Biochemist: The target is a MarR family winged helix-turn-helix transcriptional regulator from uncultured Methanobrevibacter sp., and the binder is a nanobody.
Target sequence: MKRAYDDLNPTDLTYLINIFYHQNCSQRDLADLLFVSESNVAQIIKRLERNEYITRTPDERNKSRKIINLTVKGKNTVFMIIKNMYEWEAEFFKDYSSEDVGKFKRMLYEYSQKTINSS
Starting binder: QVQLQESGGGLVQAGGSLRLSCAASGRTFPYQRSGWFRQAPGKEREFVTAIQTIDRSTNYADSVKGRFTISRDNAKNTAYLQMNSLKPEDTAVYYCAGTRGMGNIGIALGVYWGQGTQVTVSS

Predicted complex (target, then binder):
């Protein structure tokens, strides 16, 4: 994992996972979700875009708002993180509701299958 | 239904202090993060501070560093905001917020907002 992620730190990984889960989010949405300032979000998003993990496009419904989506590189990175999560996570998930954990795992599985089969 | 309830707001003179509380109902420990946002009249809501439930790490907006302190009582599922050296610029409605998530991977599954409590700092 370390060499494949040389241009990512743990904070970057958190952002990528949340962008995957909260598709079409804005920088303000991320600030709200992650409990950080918009300036901190802007700093991270600029780095992720420069390193080609994400793209930003104008929101058609609100042109002052840019939506953030993963590139193929970004999606592959999230899938690697999720794979490692399964190997690590059994003890941790006993403290969360099974509904939340099940929903997350199902969404990730379905998305990865569509990505593999469609692209 | 699980809800967040703020308390402790009010009117205080500049230089004074207030302590806000944010209590959550629920049987399990539902939040990965707890925190505070505020909205002054005519401005957009802004981040103030947050605390992570598990490792207790904190972060603060630059405007409140050194003056505000967040803490959490995990047994009571309650977050606290100690606000010292208050300034008129701190006048706002303060909203507590919580996220559910998968803690080790940092996914926020959603944000739950309180109703807000007014803090007014007179000069």
């Amino acid at each position: 994992m370390k060499r494949a992620y040389d241009d990512l730190n743990p904070t970057d990984l958190t952002y990528l996972i949340n962008i995957f889960y909260h598709q079409n989010c804005s920088q303000r949405d991320l600030a709200d979700l992650l409990f950080v300032s918009e300036s901190n979000v802007a700093q991270i998003i600029k780095r992720l875009e420069r390193n080609e993990y994400i793209t930003r496009t104008p929101d058609e419904r609100n042109k002052s708002r840019k939506i953030i989506n993963l590139t193929v590189k970004g999606k592959n990175t999230v899938f690697m993180i999720i794979k490692n999560m399964y190997e690590w996570e059994a003890e941790f998930f006993k403290d969360y509701s099974s509904e939340d954990v099940g929903k997350f795992k199902r969404m990730l599985y379905e998305y990865s299958q569509k990505t593999i089969n469609s692209s | 239904q699980v809800q967040l309830q703020e308390s402790g707001g009010g009117l205080v003179q500049a230089g004074g202090s207030l302590r806000l509380s944010c209590a959550a109902s629920g049987r399990t420990f539902p939040y990965q993060r707890s925190g505070w946002f505020r909205q002054a009249p005519g401005k957009e809501r802004e981040f103030v501070t947050a605390i992570q439930t598990i490792d207790r790490s904190t972060n603060y907006a630059d405007s409140v560093k050194g003056r505000f302190t967040i803490s959490r009582d995990n047994a009571k599922n309650t977050a606290y905001l100690q606000m010292n050296s208050l300034k008129p610029e701190d006048t706002a409605v303060y909203y507590c917020a919580g996220t559910r998530g998968m803690g080790n991977i940092g996914i926020a599954l959603g944000v739950y907002w309180g109703q807000g409590t007014q803090v007014t700092v007179s000069s």
Every structure and binding effect we discuss is computed, not measured. To begin, characterise the predicted binding outcome of p.Thr99Gln, in CDR3.

Structural biologist: Much improved binding is predicted, so this candidate becomes the running best. Thr99 packs against the target's Phe35. Gln99 keeps that contact, and its side chain also hydrogen-bonds to the backbone of the target's Leu33. The likely reason is that the longer, polar side chain adds a hydrogen bond without giving up the packing.

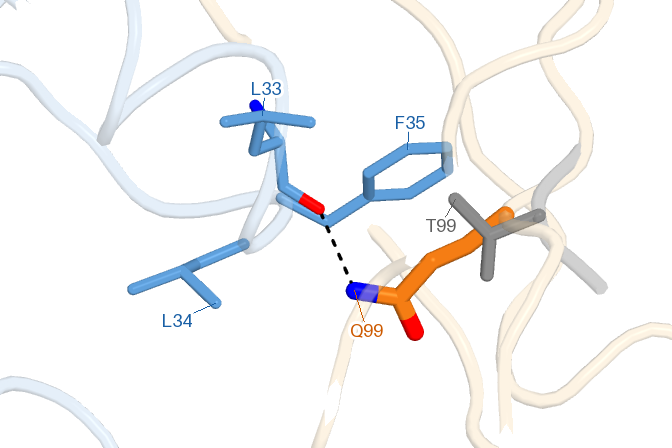
Close-up of p.Thr99Gln, with the old side chain in gray, the new one in orange and the target's Leu33, Leu34 and Phe35 in blue. Dashes in these pictures mark polar contacts in a single prediction; only those that persist from model to model count as bonds in the text.

Biochemist: Is p.Ala108Phe, also in CDR3, deleterious to predicted binding of the target?

Structural biologist: No, it is predicted to be neutral, and the running best stays. Ala108 bonds through its backbone to the target's Asn18 and His22 and packs on its Leu33. Phe108 keeps all of this and reaches the target's Leu34 as well. The binder's pose shifts, which may offset the added hydrophobic contact.

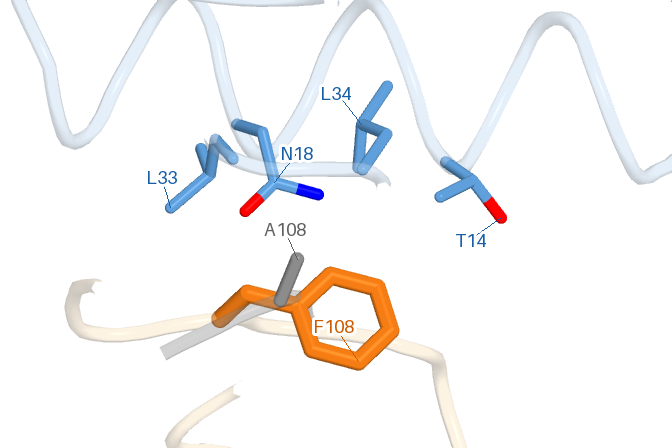
Close-up of p.Ala108Phe with the target's Thr14, Asn18, Leu33 and Leu34.

Biochemist: I wonder if you could help me understand the effect of pairing p.Ile105Leu with p.Ala108Phe on how well the binder is predicted to recognise the target.

Structural biologist: Predicted recognition looks essentially the same, so this candidate is not carried forward. Leu105 packs on the target's Met85 just as Ile105 does, one aliphatic side chain for another of equal size. Phe108 again adds Leu34. Elsewhere, the binder's Leu109 loses its packing on the target's Tyr21, while Thr53 gains a contact with Ile116.

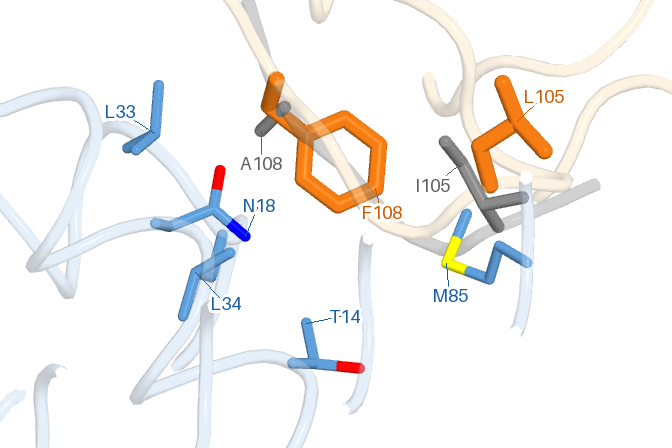
Close-up of p.Ala108Phe and p.Ile105Leu with the target's Thr14, Asn18, Leu33, Leu34 and Met85.

Biochemist: True or false: compared with the running best, p.Phe29Met plus p.Gly35Asn, both in CDR1, changes predicted binding very little.

Structural biologist: False; predicted binding deteriorates badly, and the running best stands. Phe29 has no lasting contact with the target, and Gly35 only grazes its Phe35. The model finds no reliable placement for this candidate, so there are no new contacts to explain the loss. Nor can the two mutations be told apart.

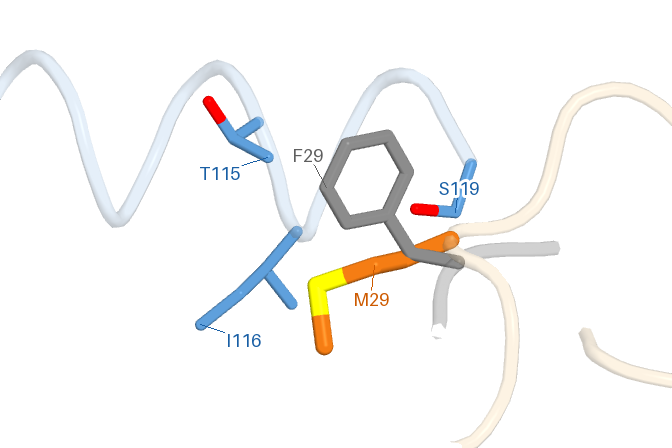
Close-up of p.Phe29Met with the target's Thr115, Ile116 and Ser119.

Biochemist: Explain whether the p.Gly35Pro, p.Gly106Val, p.Ile107Thr, p.Gly110Ser variant is predicted to gain or lose affinity compared with the running best.

Structural biologist: It is predicted to lose a great deal of affinity, and it is dropped. The last three mutations are in CDR3, where Ile107 packs on the target's Ile17 and Tyr21, and Gly106 bonds through its backbone to Asn18. Thr107 is smaller and more polar, a plausible handicap against those hydrophobic neighbours. Still, the pose is unreliable and four changes are entangled.

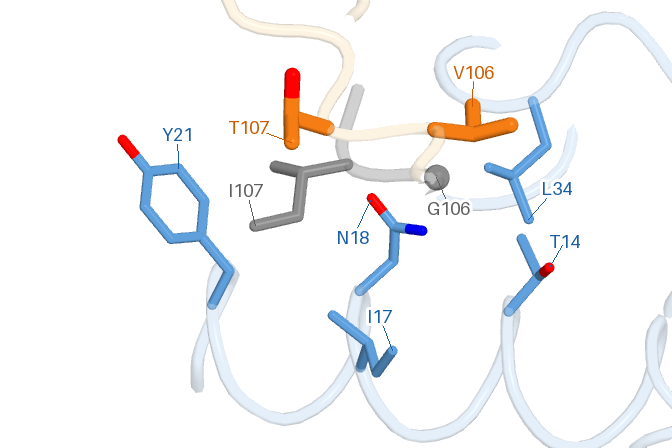
Close-up of p.Ile107Thr and p.Gly106Val with the target's Thr14, Ile17, Asn18, Tyr21 and Leu34.

Biochemist: Does p.Phe29Val alone disrupt the binder's predicted association with the target?

Structural biologist: No, predicted association is unaffected, and the running best is kept. Neither Phe29 nor Val29 holds a steady contact with the target, which fits the result even though the pose shifts. Position 29 therefore tolerates at least this smaller hydrophobic residue.

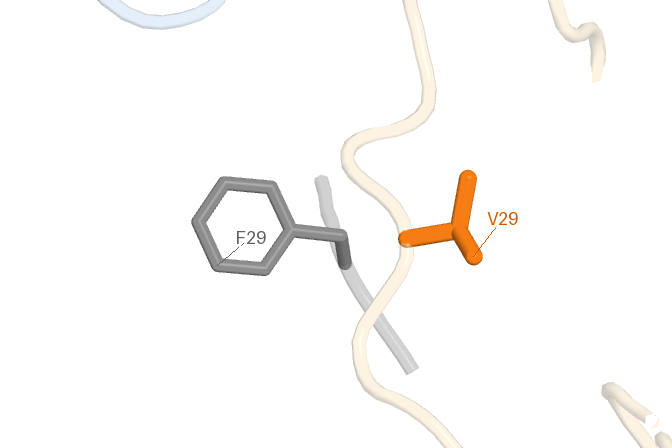
Close-up of p.Phe29Val, with no target residue close enough to be drawn.

Biochemist: Characterise the predicted binding outcome of p.Gly35Arg, p.Gly98Ala and p.Leu109Arg together.

Structural biologist: Severely impaired binding is predicted, so nothing is carried forward. Leu109, in CDR3, packs on the target's Tyr21; arginine puts a positive charge in place of that hydrophobic side chain, which may be costly. Gly35 and Gly98 both sit beside the target's Phe35. With no dependable pose, the blame can't be divided.

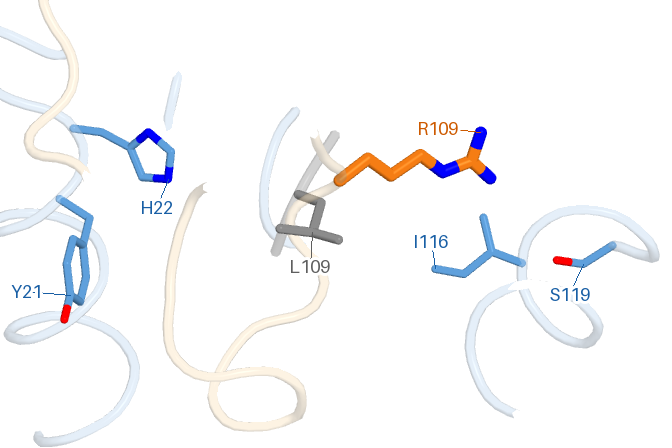
Close-up of p.Leu109Arg with the target's Tyr21, His22, Ile116 and Ser119.

Biochemist: Is the set p.Gln32Tyr, p.Ile105Leu, p.Ile107Val and p.Ala108Phe deleterious to predicted binding?

Structural biologist: No; it is predicted to be advantageous, and this candidate becomes the running best. Leu105 now packs on the target's Phe92 and Phe93 as well as Met85, and Phe108 adds Leu34. Val107 keeps Ile17 but gives up Tyr21, while Tyr32, in CDR1, makes no steady contact. Leu105 and Phe108 without the other two were neutral, so Tyr32, Val107 or both seem to matter in this setting.

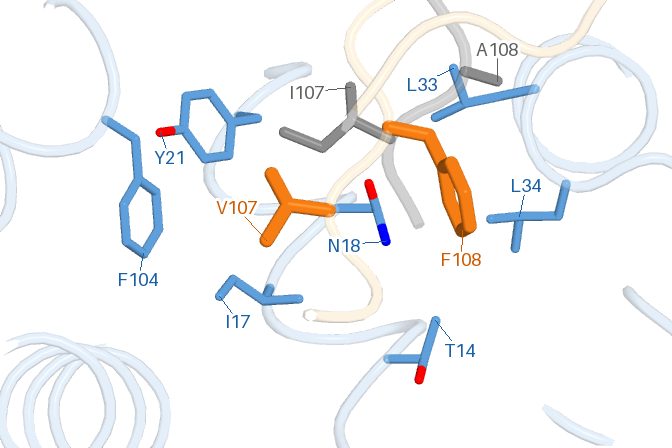
Close-up of p.Ala108Phe and p.Ile107Val with the target's Thr14, Ile17, Asn18, Tyr21, Leu33, Leu34 and Phe104.

Biochemist: I wonder if you could help me understand the effect of p.Gly98Arg with p.Asn104Pro, both in CDR3, on predicted recognition of the target.

Structural biologist: Predicted recognition improves, and this pair is carried forward. Asn104 has a backbone hydrogen bond to the target's Tyr96; Pro104 trades it for packing on Met85 and Tyr86, a better match for a nonpolar side chain. The shifted pose also gives Leu105 a backbone bond to the target's Glu89. Arg98 still only skims Phe35, though its share is not isolated.

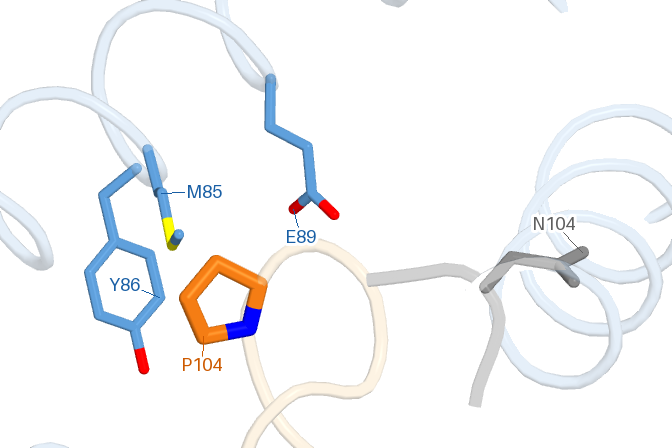
Close-up of p.Asn104Pro with the target's Met85, Tyr86 and Glu89.

Biochemist: True or false: compared with the running best, p.Pro30Leu, p.Gln52Asn and p.Thr53Val together change predicted binding very little.

Structural biologist: False; predicted binding deteriorates sharply, and the running best remains. Leu30, in CDR1, gains packing on the target's Ile116. In CDR2, however, Asn52 loses the side-chain hydrogen bond that Gln52 makes to the backbone of Glu110, and Val53 makes no steady contact. Pro104 also leaves the target's Tyr86. The lost polar contact may contribute, but the three mutations are not separated.

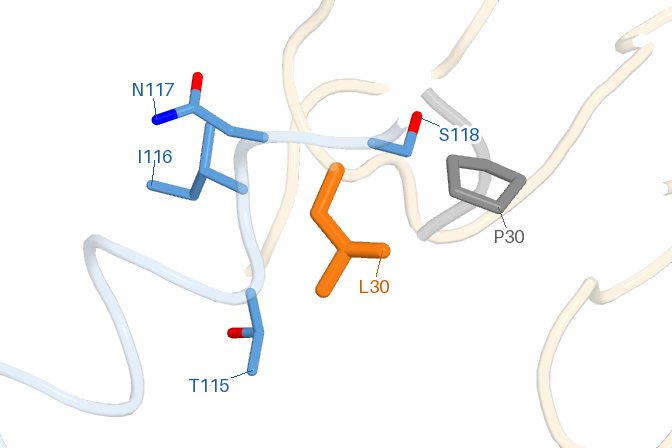
Close-up of p.Pro30Leu with the target's Thr115, Ile116, Asn117 and Ser118.

Biochemist: Explain whether the p.Tyr32Leu, p.Arg33Lys, p.Phe108Leu variant is predicted to gain or lose affinity compared with the running best.

Structural biologist: It is predicted to lose affinity, plainly though not drastically, and it is set aside. Phe108 packs on the target's Ile17, Tyr21 and Ile82; Leu108 turns to Asn18, Leu33 and Leu34 instead. Lys33 keeps Phe35 and the bond to Leu34's backbone but loses those to Gln113 and Asn117. Losing an aromatic ring from the pocket may hurt, though any of the three could be responsible.

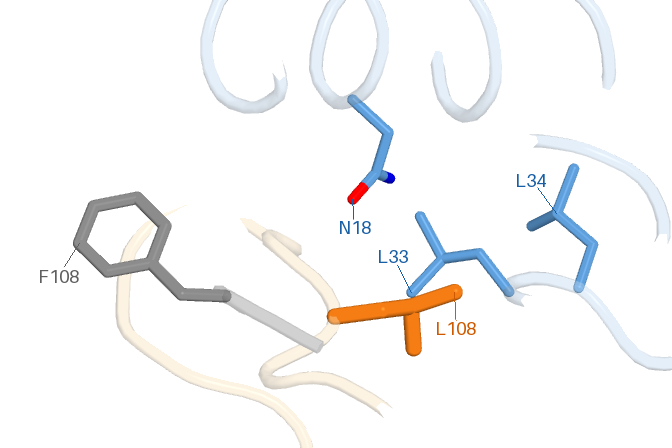
Close-up of p.Phe108Leu with the target's Asn18, Leu33 and Leu34.

Biochemist: Does the combination p.Ser34Arg, p.Val107Ile and p.Phe108His disrupt the binder's predicted association with the target?

Structural biologist: Yes, predicted association is heavily disrupted, and the running best holds. His108 leaves the target's Ile17, Tyr21 and Ile82 for Leu33 and Leu34, and Ile107 swaps Met85 for Tyr21. Pro104 loses both its contacts. Histidine is more polar than phenylalanine, so it probably suits this hydrophobic site less well, but Arg34 and Ile107 may share the blame.

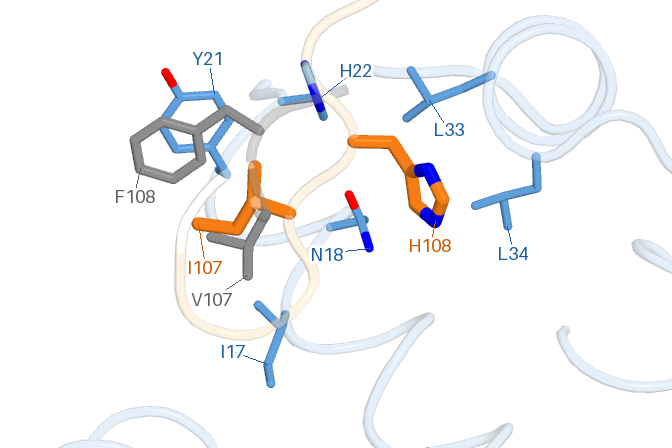
Close-up of p.Phe108His and p.Val107Ile with the target's Ile17, Asn18, Tyr21, His22, Leu33 and Leu34.

Biochemist: Characterise the predicted binding outcome of p.Pro30Ile, p.Tyr31Pro and p.Ser34Glu, all in CDR1.

Structural biologist: Strongly impaired binding is predicted, and the candidate is discarded. Tyr31 packs on the target's Arg106, and Pro31 makes no steady contact, so a lost aromatic contact is one likely factor. Ile30 and Glu34 only brush the target. The pose shifts too, and Pro104 again loses Met85 and Tyr86. No single mutation can be held responsible.

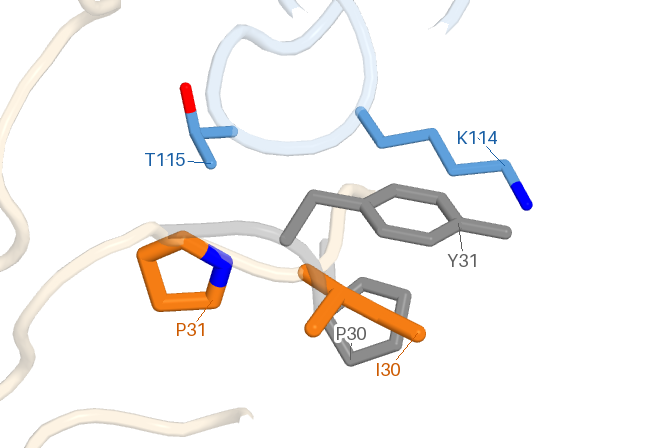
Close-up of p.Pro30Ile and p.Tyr31Pro with the target's Lys114 and Thr115.

Biochemist: Is p.Val107Leu with p.Val111Leu, both in CDR3, deleterious to predicted binding?

Structural biologist: Yes, markedly deleterious by prediction, so the running best is unchanged. Val107 packs on the target's Ile17 and Met85, and Val111 on Leu33 and Phe35. Both replacements stay hydrophobic but are larger, so crowding is a possible cause. The model gives no trustworthy pose to confirm it or to separate the two.

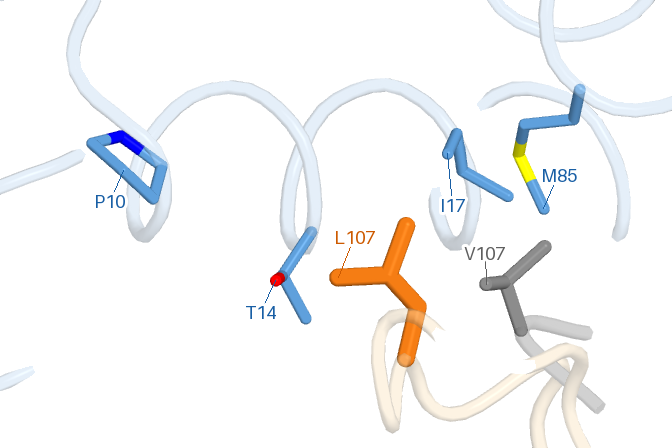
Close-up of p.Val107Leu with the target's Pro10, Thr14, Ile17 and Met85.

Biochemist: I wonder if you could help me understand the effect of p.Gln52Asn, p.Met102Phe and p.Gly110Thr on predicted recognition.

Structural biologist: Predicted recognition improves, and this candidate becomes the running best. Phe102, in CDR3, packs on the target's Tyr21, which Met102 hardly meets; an aromatic partner for tyrosine is a reasonable explanation. Asn52 packs on Glu110 in place of Gln52's hydrogen bond, and Thr110 stays at the margin near Leu33. Tyr32 also gains Lys105 and Arg106. The three contributions remain unseparated.

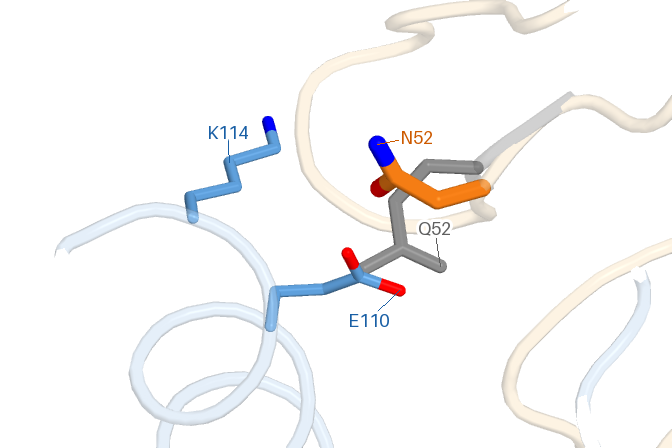
Close-up of p.Gln52Asn with the target's Glu110 and Lys114.

Biochemist: True or false: compared with the running best, p.Arg33Pro, p.Ser57Thr, p.Gly106Thr and p.Val107Gln together change predicted binding very little.

Structural biologist: False; predicted binding deteriorates severely, and the mutations are rejected. Pro33 cannot replace Arg33's salt bridge with the target's Glu110. Thr57, in CDR2, loses Ser57's hydrogen bond to Lys114, and Gln107 loses the packing on Ile17 and Met85. Losing charge pairing and hydrophobic contact together plausibly explains the drop, without ranking the four.

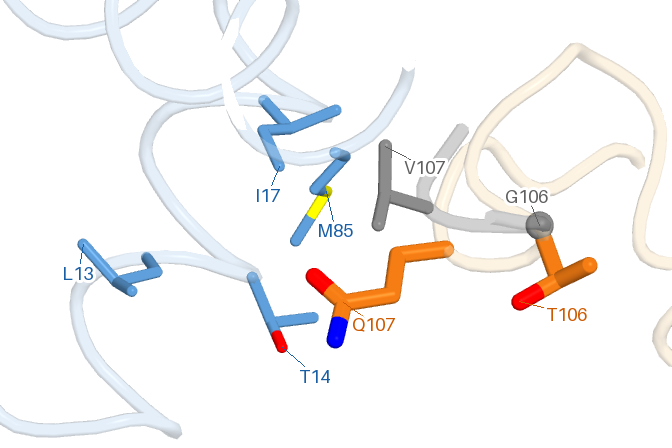
Close-up of p.Val107Gln and p.Gly106Thr with the target's Leu13, Thr14, Ile17 and Met85.

Biochemist: Which candidate is the overall best by prediction?

Structural biologist: The one carrying p.Gln52Asn, p.Met102Phe and p.Gly110Thr on top of the earlier accepted mutations. It is predicted to bind far better than the starting design.
Final binder: QVQLQESGGGLVQAGGSLRLSCAASGRTFPYYRSGWFRQAPGKEREFVTAINTIDRSTNYADSVKGRFTISRDNAKNTAYLQMNSLKPEDTAVYYCARQRGFGPLGVFLTVYWGQGTQVTVSS

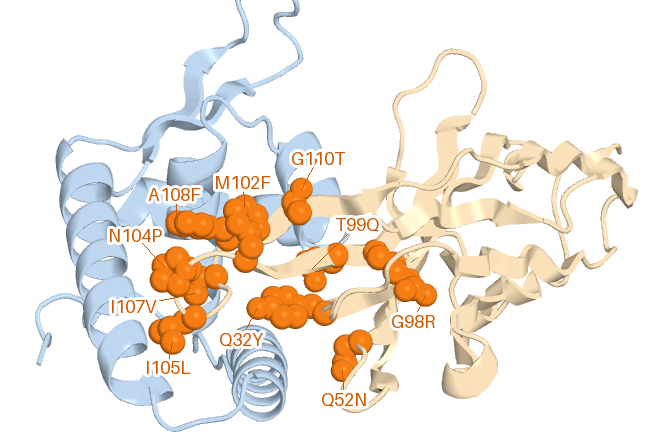
The whole final complex, with the target in pale blue, the binder in pale orange and the side chains that differ from the start as orange spheres.

Biochemist: So what does this target want from a binder?

Structural biologist: The predictions favor a hydrophobic CDR3 with polar contacts around it. Gln99 is the clearest lesson, because it was tested alone: it packs on the target's Phe35 and hydrogen-bonds to Leu33's backbone. Pro104, Leu105, Val107 and Phe108 cover a patch that includes Ile17, Tyr21, Ile82 and Met85, and Phe102 adds to the contact with Tyr21. At 107, valine is favored over the isoleucine, leucine, threonine and glutamine tried, though always alongside other mutations. Phe108 is neutral alone, yet both candidates that replace it later do worse.

Around that core, the predictions favor keeping Arg33 to pair with the target's Glu110, Tyr31 and Tyr32 near Arg106, and Ser57 for Lys114. Asn52 appears in both a poor and a good candidate, so its value depends on its companions. The framework's Glu44 and Arg45 pair with the target's Arg28 and Asp32, but neither was varied.

As for what to avoid, every candidate that replaces Gly35 fares far worse, as do both that put a charge at position 34, and the one with Arg109. All of these came in combinations, so they are cautions, not proven causes.